Substitutions in a minibinder against a DUF2007 domain-containing protein

The target is a DUF2007 domain-containing protein from a Gammaproteobacteria bacterium.

Target sequence: MRLVYTDQNRLLVEHARNVVENAGIEVTLRNEWVGGASGEVSPTAAWLEVWVVEDADEQPALAAIEAAQRTTDGPDRVCANCGEASPAGFAQCWNCEASF

Starting binder sequence: SRLRRLKRSLKRKLIAIHKQTRPQPYSHPEVENMIRKIHRIRSKEAVRELIELVEIFREVYKEYVDEELFNDLFRELRELLEEQ

Computed backbone of the complex, before any changes:
């Protein structure tokens, strides 16, 4: 197994898992909920981890995660067909569905 | 038409919600999918499925987004349900 993603924000970890699973890659989550049951609180110690089951899937999984992250920031894209602005990362105009 | 304006308002609210999720990744493909579904809604069942999807999305992103935006979105989704 290979670690491909971890973050303090568990929602991001769950989304990274979804990205990797949607690419057809077998994954497992490793978490600290066993350690969290101890009652000791360090929020920075509460990291969830996404692992790929097959070692050969590490690079495809890392690529899928990187591609998903790369498209979340940036300026709006103006549609050449209707003139509406769509957020960075959108493949199609939100208003008219024209491809970017 | 009132249906066309309602669908446009829903899509605008989804865009506003998505922008409040920044810099959190992964919101954009979910919002794009919801917008595609709005374009293609033809039944009450499709609206109910969309509402369920938005509820899941809210659970993931609620700490980043103004609750009023989600409340307004659900109000308009219920209006869309009645239009079908």
């Amino acid at each position: 197994m290979r670690l491909v993603y971890t973050d303090q924000n568990r929602l991001l970890v769950e989304h990274a898992r979804n990205v990797v699973e949607n690419a057809g890659i077998e994954v497992t989550l490793r978490n600290e909920w066993v350690g969290g049951a101890s009652g000791e609180v360090s929020p920075t110690a509460a990291w969830l981890e996404v692992w790929v089951v097959e070692d050969a899937d590490e690079q495809p999984a890392l690529a899928a995660i990187e591609a998903a992250q790369r498209t979340t920031d940036g300026p709006d894209r103006v549609c050449a067909n209707c003139g509406e602005a769509s957020p960075a990362g959108f493949a199609q105009c939100w208003n008219c569905e024209a491809s970017f | 038409s009132r249906l066309r304006r309602l669908k446009r308002s829903l899509k605008r609210k989804l865009i506003a919600i998505h922008k409040q999720t920044r810099p959190q990744p992964y919101s954009h493909p979910e919002v794009e999918n919801m917008i595609r579904k709005i374009h293609r809604i033809r039944s009450k069942e499709a609206v109910r499925e969309l509402i369920e999807l938005v509820e899941i999305f809210r659970e993931v992103y609620k700490e980043y987004v103004d609750e009023e935006l989600f409340n307004d979105l659900f109000r308009e989704l219920r209006e869309l349900l009645e239009e079908q």

The structures and the effects of all substitutions are inferred from computational predictions, not measured.

What happens when the starting binder receives Lys19Arg, Glu30Leu and Ile56Leu?

Prediction: The variant scores above the start and becomes the working design. Arg19 preserves a salt bridge to target Asp76. Leu30, in helix 2, gives up a hydrogen bond to target His15 but lies against both His15 and Leu11. In helix 3, where Ile56 has no lasting contact, Leu56 meets target Asn9, Arg10 and Leu11. Covering the nonpolar Leu11 plausibly helps, though no single substitution can take the credit.

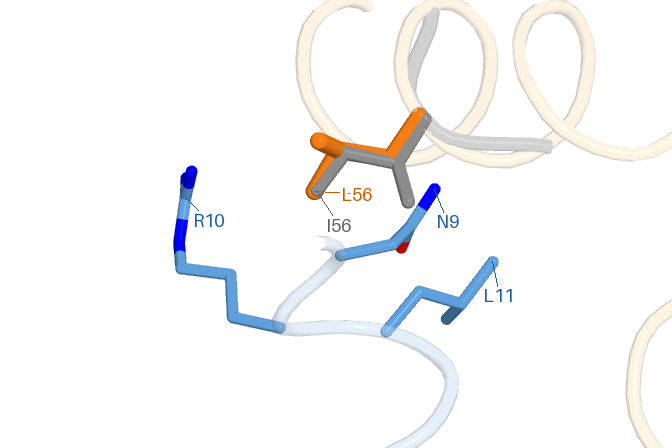
Ile56Leu, with the old side chain gray, the new one orange, and target Asn9, Arg10 and Leu11 blue. Each close-up shows one of several predicted models, with close polar atoms joined by dashes; the text counts only contacts that most of the models share.

How do His18Phe in helix 1 and Tyr26Phe in the following loop fare?

Prediction: The pair is predicted to be harmless, but is not kept. Phe18 adds target Phe90 to its contact with Pro87. Lacking the hydroxyl, Phe26 loses a hydrogen bond to target Gln69 while reaching Tyr5 and Ala68, so gains and losses may cancel.

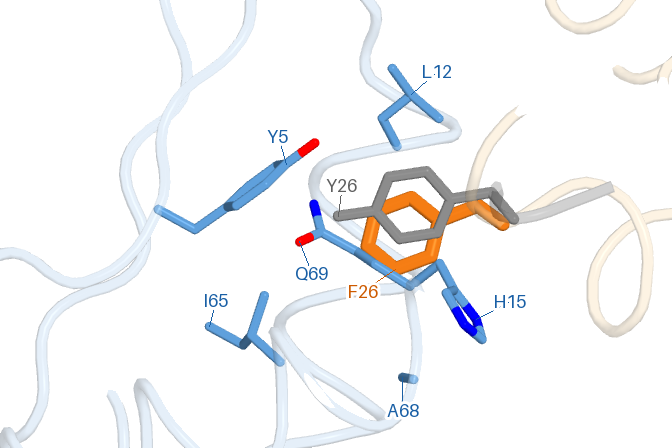
Tyr26Phe among target Tyr5, Leu12, His15, Ala68 and Gln69.

What about small polar side chains in the same region, His18Ser and Pro25Asn?

Prediction: Computed binding is about level, and the working design stays. Ser18 only grazes target Pro87, on which histidine rests. Asn25 leaves target Gln69 for hydrogen bonds to Thr71 and the Thr72 backbone, perhaps compensating.

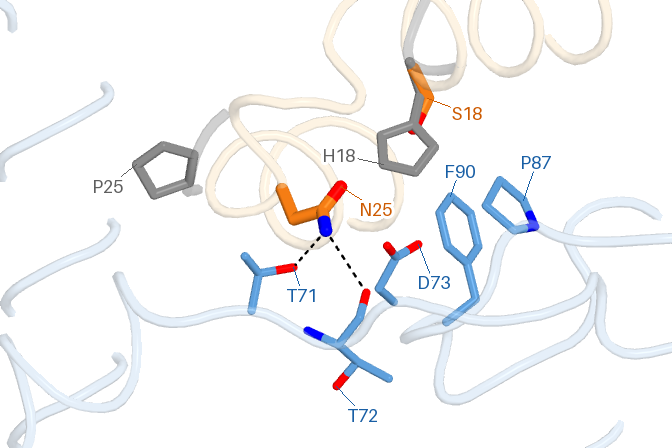
Pro25Asn and His18Ser with target Thr71, Thr72, Pro87 and Phe90.

What follows from Arg19Met together with Leu30Lys?

Prediction: A large predicted loss. Met19 touches target Pro87 but cannot pair with Asp76, and Lys30 leaves target His15 to lie against Leu11 and Leu12. The whole binder shifts. The broken salt bridge, a charge beside leucines, or both could be responsible.

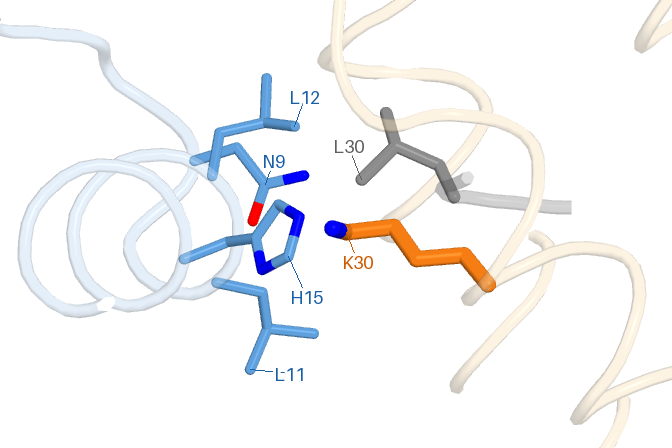
Leu30Lys near target Asn9, Leu11, Leu12 and His15.

Suppose helices 1 and 3 exchange hydrophobic residues, through Ile15Phe and Phe57Ile. What then?

Prediction: The calculation strongly disfavors this variant. In the working design, Ile15 nestles among target Pro87, Phe90 and Trp94, and binder Phe57 covers target Leu11. The variant has no reliable placement, so there are no new contacts to interpret, and crowding by the ring at 15 is only a guess.

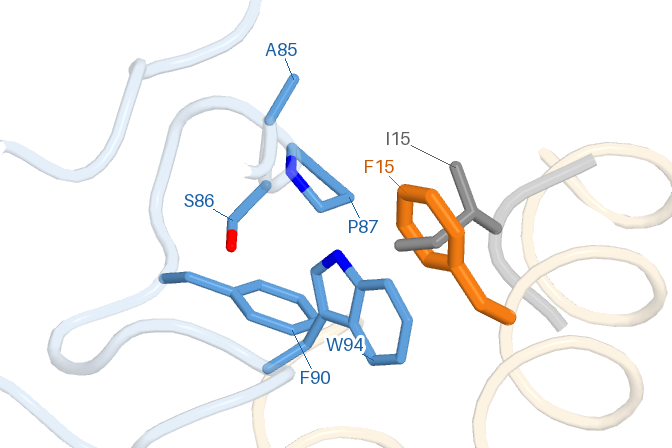
Ile15Phe with target Pro87, Phe90 and Trp94.

How does the binder respond to Arg22Lys, Glu32Asp and Leu56Phe?

Prediction: Computed binding goes down sharply. Loop position 22 remains peripheral. The shorter Asp32 still touches target Phe90 but loses hydrogen bonds to the backbone of Ala91 and Gln92. Phe56 merely brushes target Asn9, surrendering leucine's packing and backbone hydrogen bond. Length and shape seem to matter even when chemical class is conserved.

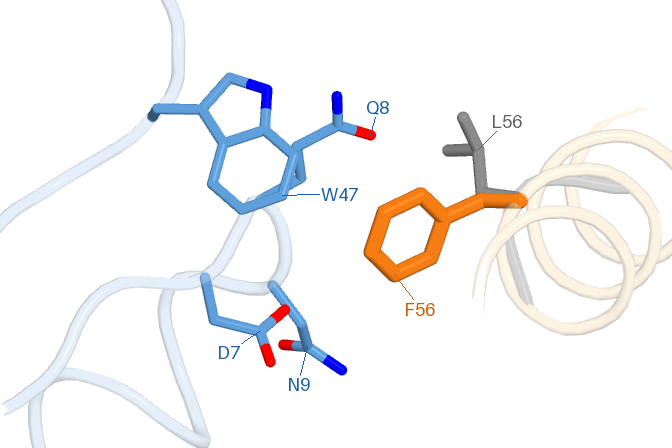
Leu56Phe with target Asp7, Gln8, Asn9 and Trp47.

Where do Pro25Ala, Tyr26Ile and Leu30Phe lead?

Prediction: The variant scores far below the working design. Ala25 stays against target Gln69, but Ile26 loses tyrosine's hold on that residue. Phe30 keeps target Leu11 and lets go of His15. The site may prefer a ring at binder position 26 and a smaller side chain at 30, though these effects are not separated.

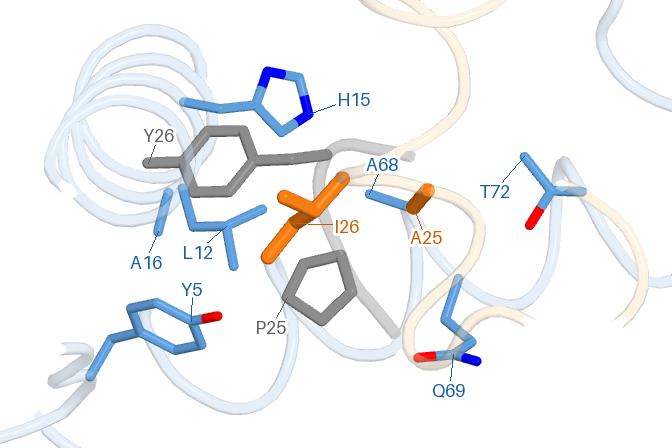
Tyr26Ile and Pro25Ala with target Tyr5, Leu12, His15, Gln69 and Thr72.

What if Tyr26Phe is paired with His28Gly, at the start of helix 2?

Prediction: A large predicted gain, and both substitutions enter the working design. Phe26 lies against target His15, Ala68 and Gln69. Gly28 gives up histidine's contacts with target Gly89 and hardly reaches Phe90, so the contacts do not explain the gain. The earlier Phe26 variant's level result points toward Gly28, perhaps through relief of crowding or backbone strain, but glycine is not tested alone.

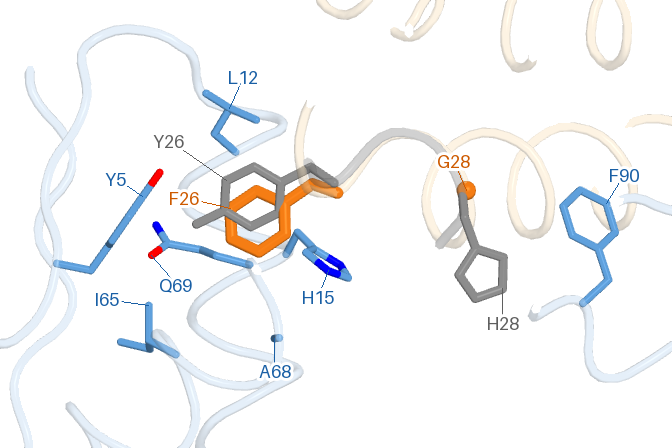
Tyr26Phe and His28Gly with target His15, Ala68, Gln69 and Phe90.

What comes of Pro23Gln, Leu30Glu and Tyr61Met?

Prediction: Together they are predicted to be very harmful. Binder positions 23 and 61 have little contact before or after. Glu30, the starting residue, loses target Leu11 and scarcely meets His15, while binder Pro29 also parts from that histidine. Charge again seems poorly suited to this patch.

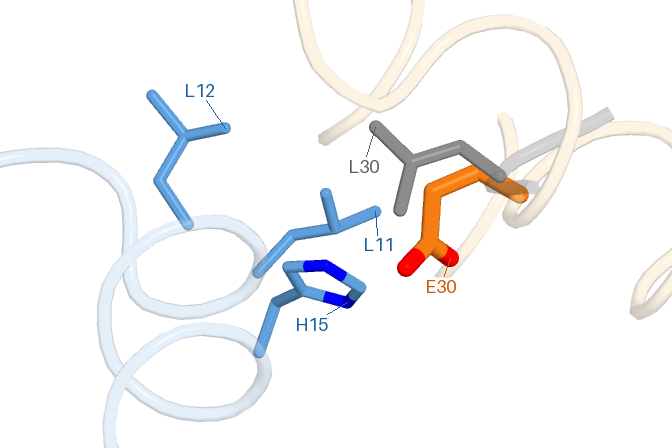
Leu30Glu beside target Leu11, Leu12 and His15.

How do His18Ile, Pro23Ser and Pro25Leu compare with the working design?

Prediction: They score below it. Ile18 adds target Phe90 and Ser23 settles against target Thr71, while Leu25 loosens proline's contact with target Gln69. The contacts offer no clear cause, although removing both prolines may leave the loop too flexible.

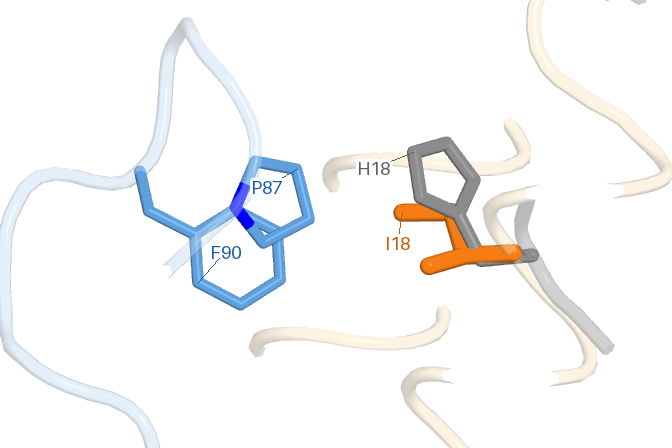
His18Ile beside target Pro87 and Phe90.

What is the effect of Ile15Val, Pro23Lys and Leu53Arg?

Prediction: Computed binding goes up, and this becomes the working design. Val15 retains target Pro87 and Trp94 but loses Phe90, and Lys23 remains at the margin. In helix 3, Arg53 replaces a scarcely engaged leucine and forms a salt bridge with target Glu14. That pairing is a plausible source of the gain, though it is not isolated.

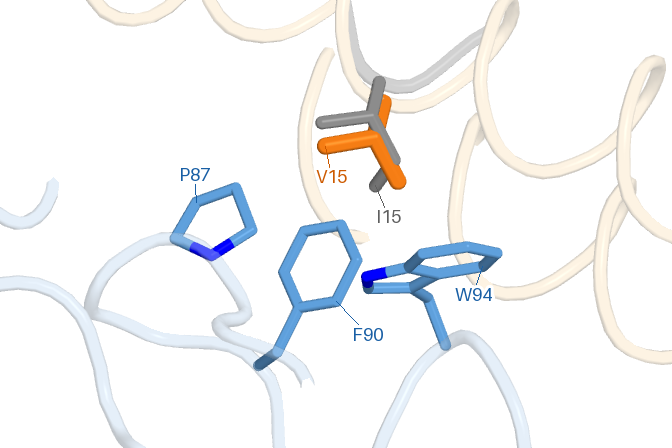
Ile15Val with target Pro87, Phe90 and Trp94.

What do Glu52Ser, Arg53Glu and Val60Met do along helix 3?

Prediction: They bring a large predicted loss. Ser52 replaces a salt bridge to target Arg10 with a hydrogen bond. Glu53 touches target Leu11 but now carries the same charge as Glu14, the former partner. Met60 also gains target Leu11, which apparently cannot make up for the altered charges.

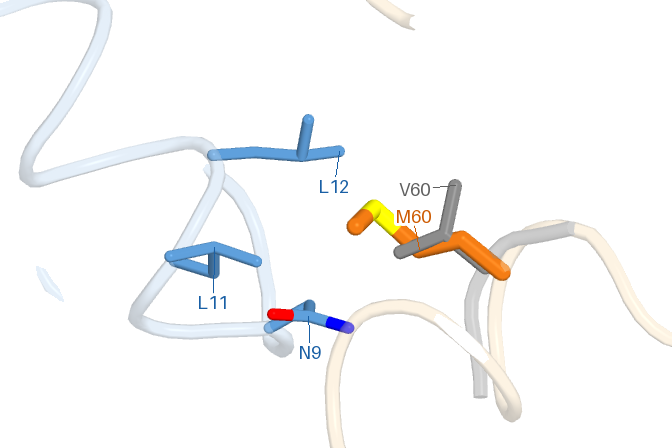
Val60Met with target Asn9, Leu11 and Leu12.

And what of Lys11Leu, Pro25Ser and Arg53Asn?

Prediction: The variant scores level with the working design and is set aside. Leu11 stays on target Trp94 without lysine's hydrogen bond to the Asn95 backbone, while Ser25 gains one to the backbone of target Gln69. Asn53 trades the bridge to target Glu14 for contact with the target's Leu11, so that bridge appears dispensable in this combination.

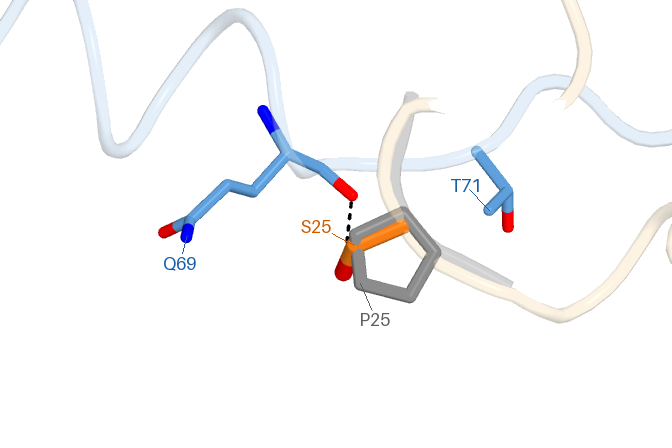
Pro25Ser beside target Gln69 and Thr71.

How does helix 3 take Glu52Gln, Phe57Leu and Tyr61Trp?

Prediction: The variant is disfavored by the calculation. Neutral Gln52 loses both the salt bridge and the packing with target Arg10. Leu57 still meets target Leu11, and Trp61 finds no lasting partner. Binder Leu30 also slips off target His15, so the cost may be spread over several positions.

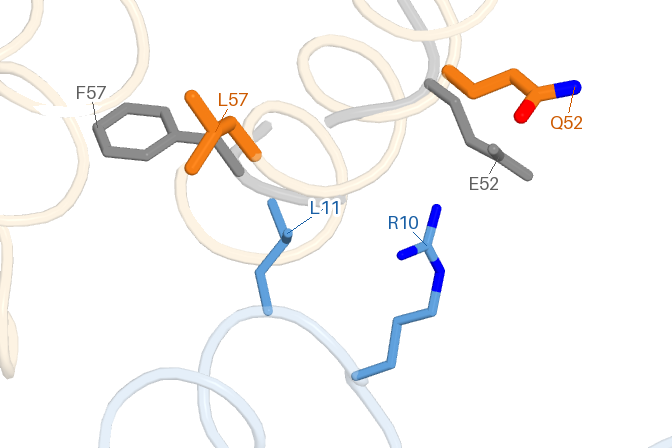
Phe57Leu and Glu52Gln with target Arg10 and Leu11.

What happens with Arg40Phe in helix 2 and Glu52Lys in helix 3?

Prediction: Computed binding hardly changes, and the working design stands. Salt bridges to target Glu97 and Arg10 both disappear. Binder Phe40 and Arg36 now rest against target Glu97, and binder Glu32 regains its hydrogen bond to the target's Gln92 backbone. Either such contacts compensate or these bridges contribute little.

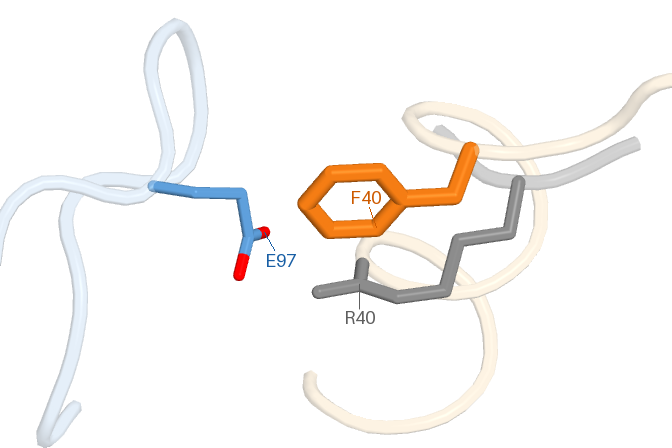
Arg40Phe beside target Glu97.

What do Pro29Thr and Ile35Met do in helix 2?

Prediction: They are predicted to be harmful. Thr29 hydrogen-bonds to target His15 where proline lies against it, and Met35 reaches target Phe90 as well as Trp94. These contacts do not account for the loss; the rigidity of the original residues may matter.

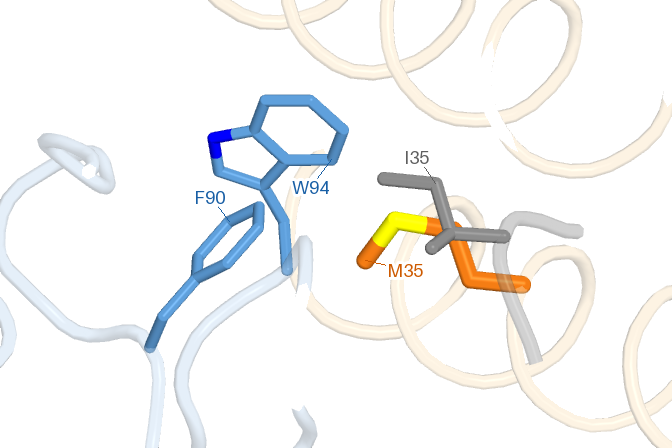
Ile35Met with target Phe90 and Trp94.

How does a variant with Leu30Arg, Glu32Ala and Leu56Met fare?

Prediction: It scores far below the working design. Arg30 moves from target Leu11 and His15 to Leu12. Ala32 lacks the carboxylate that bonds to the backbone of target Ala91, and Met56 keeps only target Leu11. Several anchors weaken together, so the loss cannot be assigned to one.

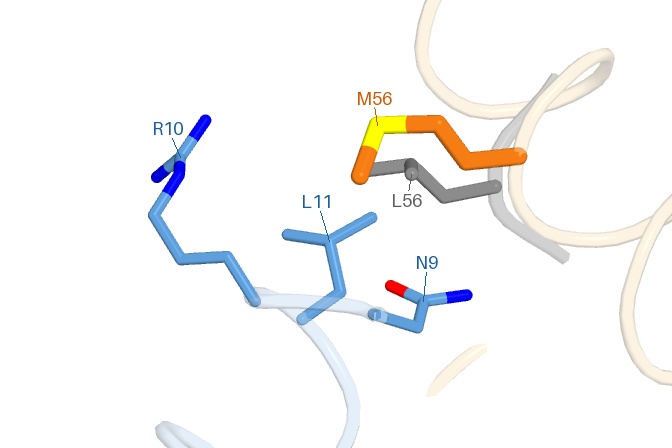
Leu56Met with target Asn9, Arg10 and Leu11.

The best design overall carries Ile15Val, Lys19Arg, Pro23Lys, Tyr26Phe, His28Gly, Glu30Leu, Leu53Arg and Ile56Leu. It scores far above the start, and its interface is predicted with confidence.

Final binder sequence: SRLRRLKRSLKRKLVAIHRQTRKQPFSGPLVENMIRKIHRIRSKEAVRELIERVELFREVYKEYVDEELFNDLFRELRELLEEQ

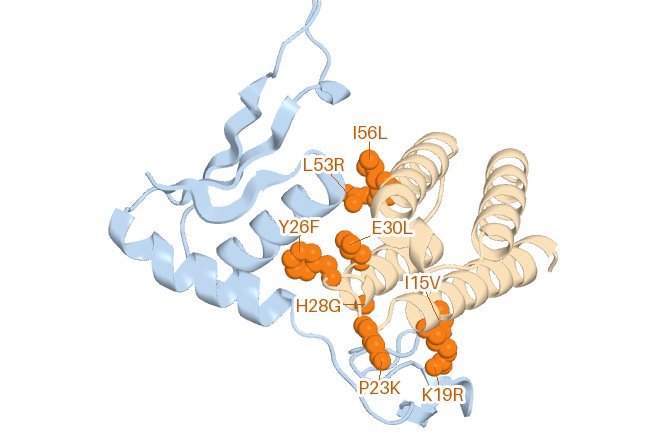
The final complex, with the target pale blue, the binder pale orange, and side chains that differ from the start as orange spheres.

What, then, does this target want from a binder? The predictions favor nonpolar cover on two patches. Around target Leu11 and His15, they favor leucines at binder positions 30 and 56, supported by Pro29, Phe57 and Val60, with an aromatic ring at 26 accompanied by glycine at 28. Around target Pro87, Phe90 and Trp94, they favor valine or isoleucine at binder position 15, isoleucine at 35, and a glutamate at 32 long enough to reach the target backbone.

Charged pairs complete the modelled interface: binder Arg8, Arg19 and Arg53 meet target Glu84, Asp76 and Glu14, respectively, though Arg8 is never varied. The bridges from binder positions 40, 52 and 53 can be lost without a net predicted cost in some combinations, and positions 18 and 25 also allow some variety.

The calculation disfavors variants with a charge or a ring at binder position 30, phenylalanine or methionine at 56, phenylalanine at 15, a shortened side chain at 32, or an acid at 53. Each of these comes with other substitutions, so they are best treated as predicted tendencies to check one at a time.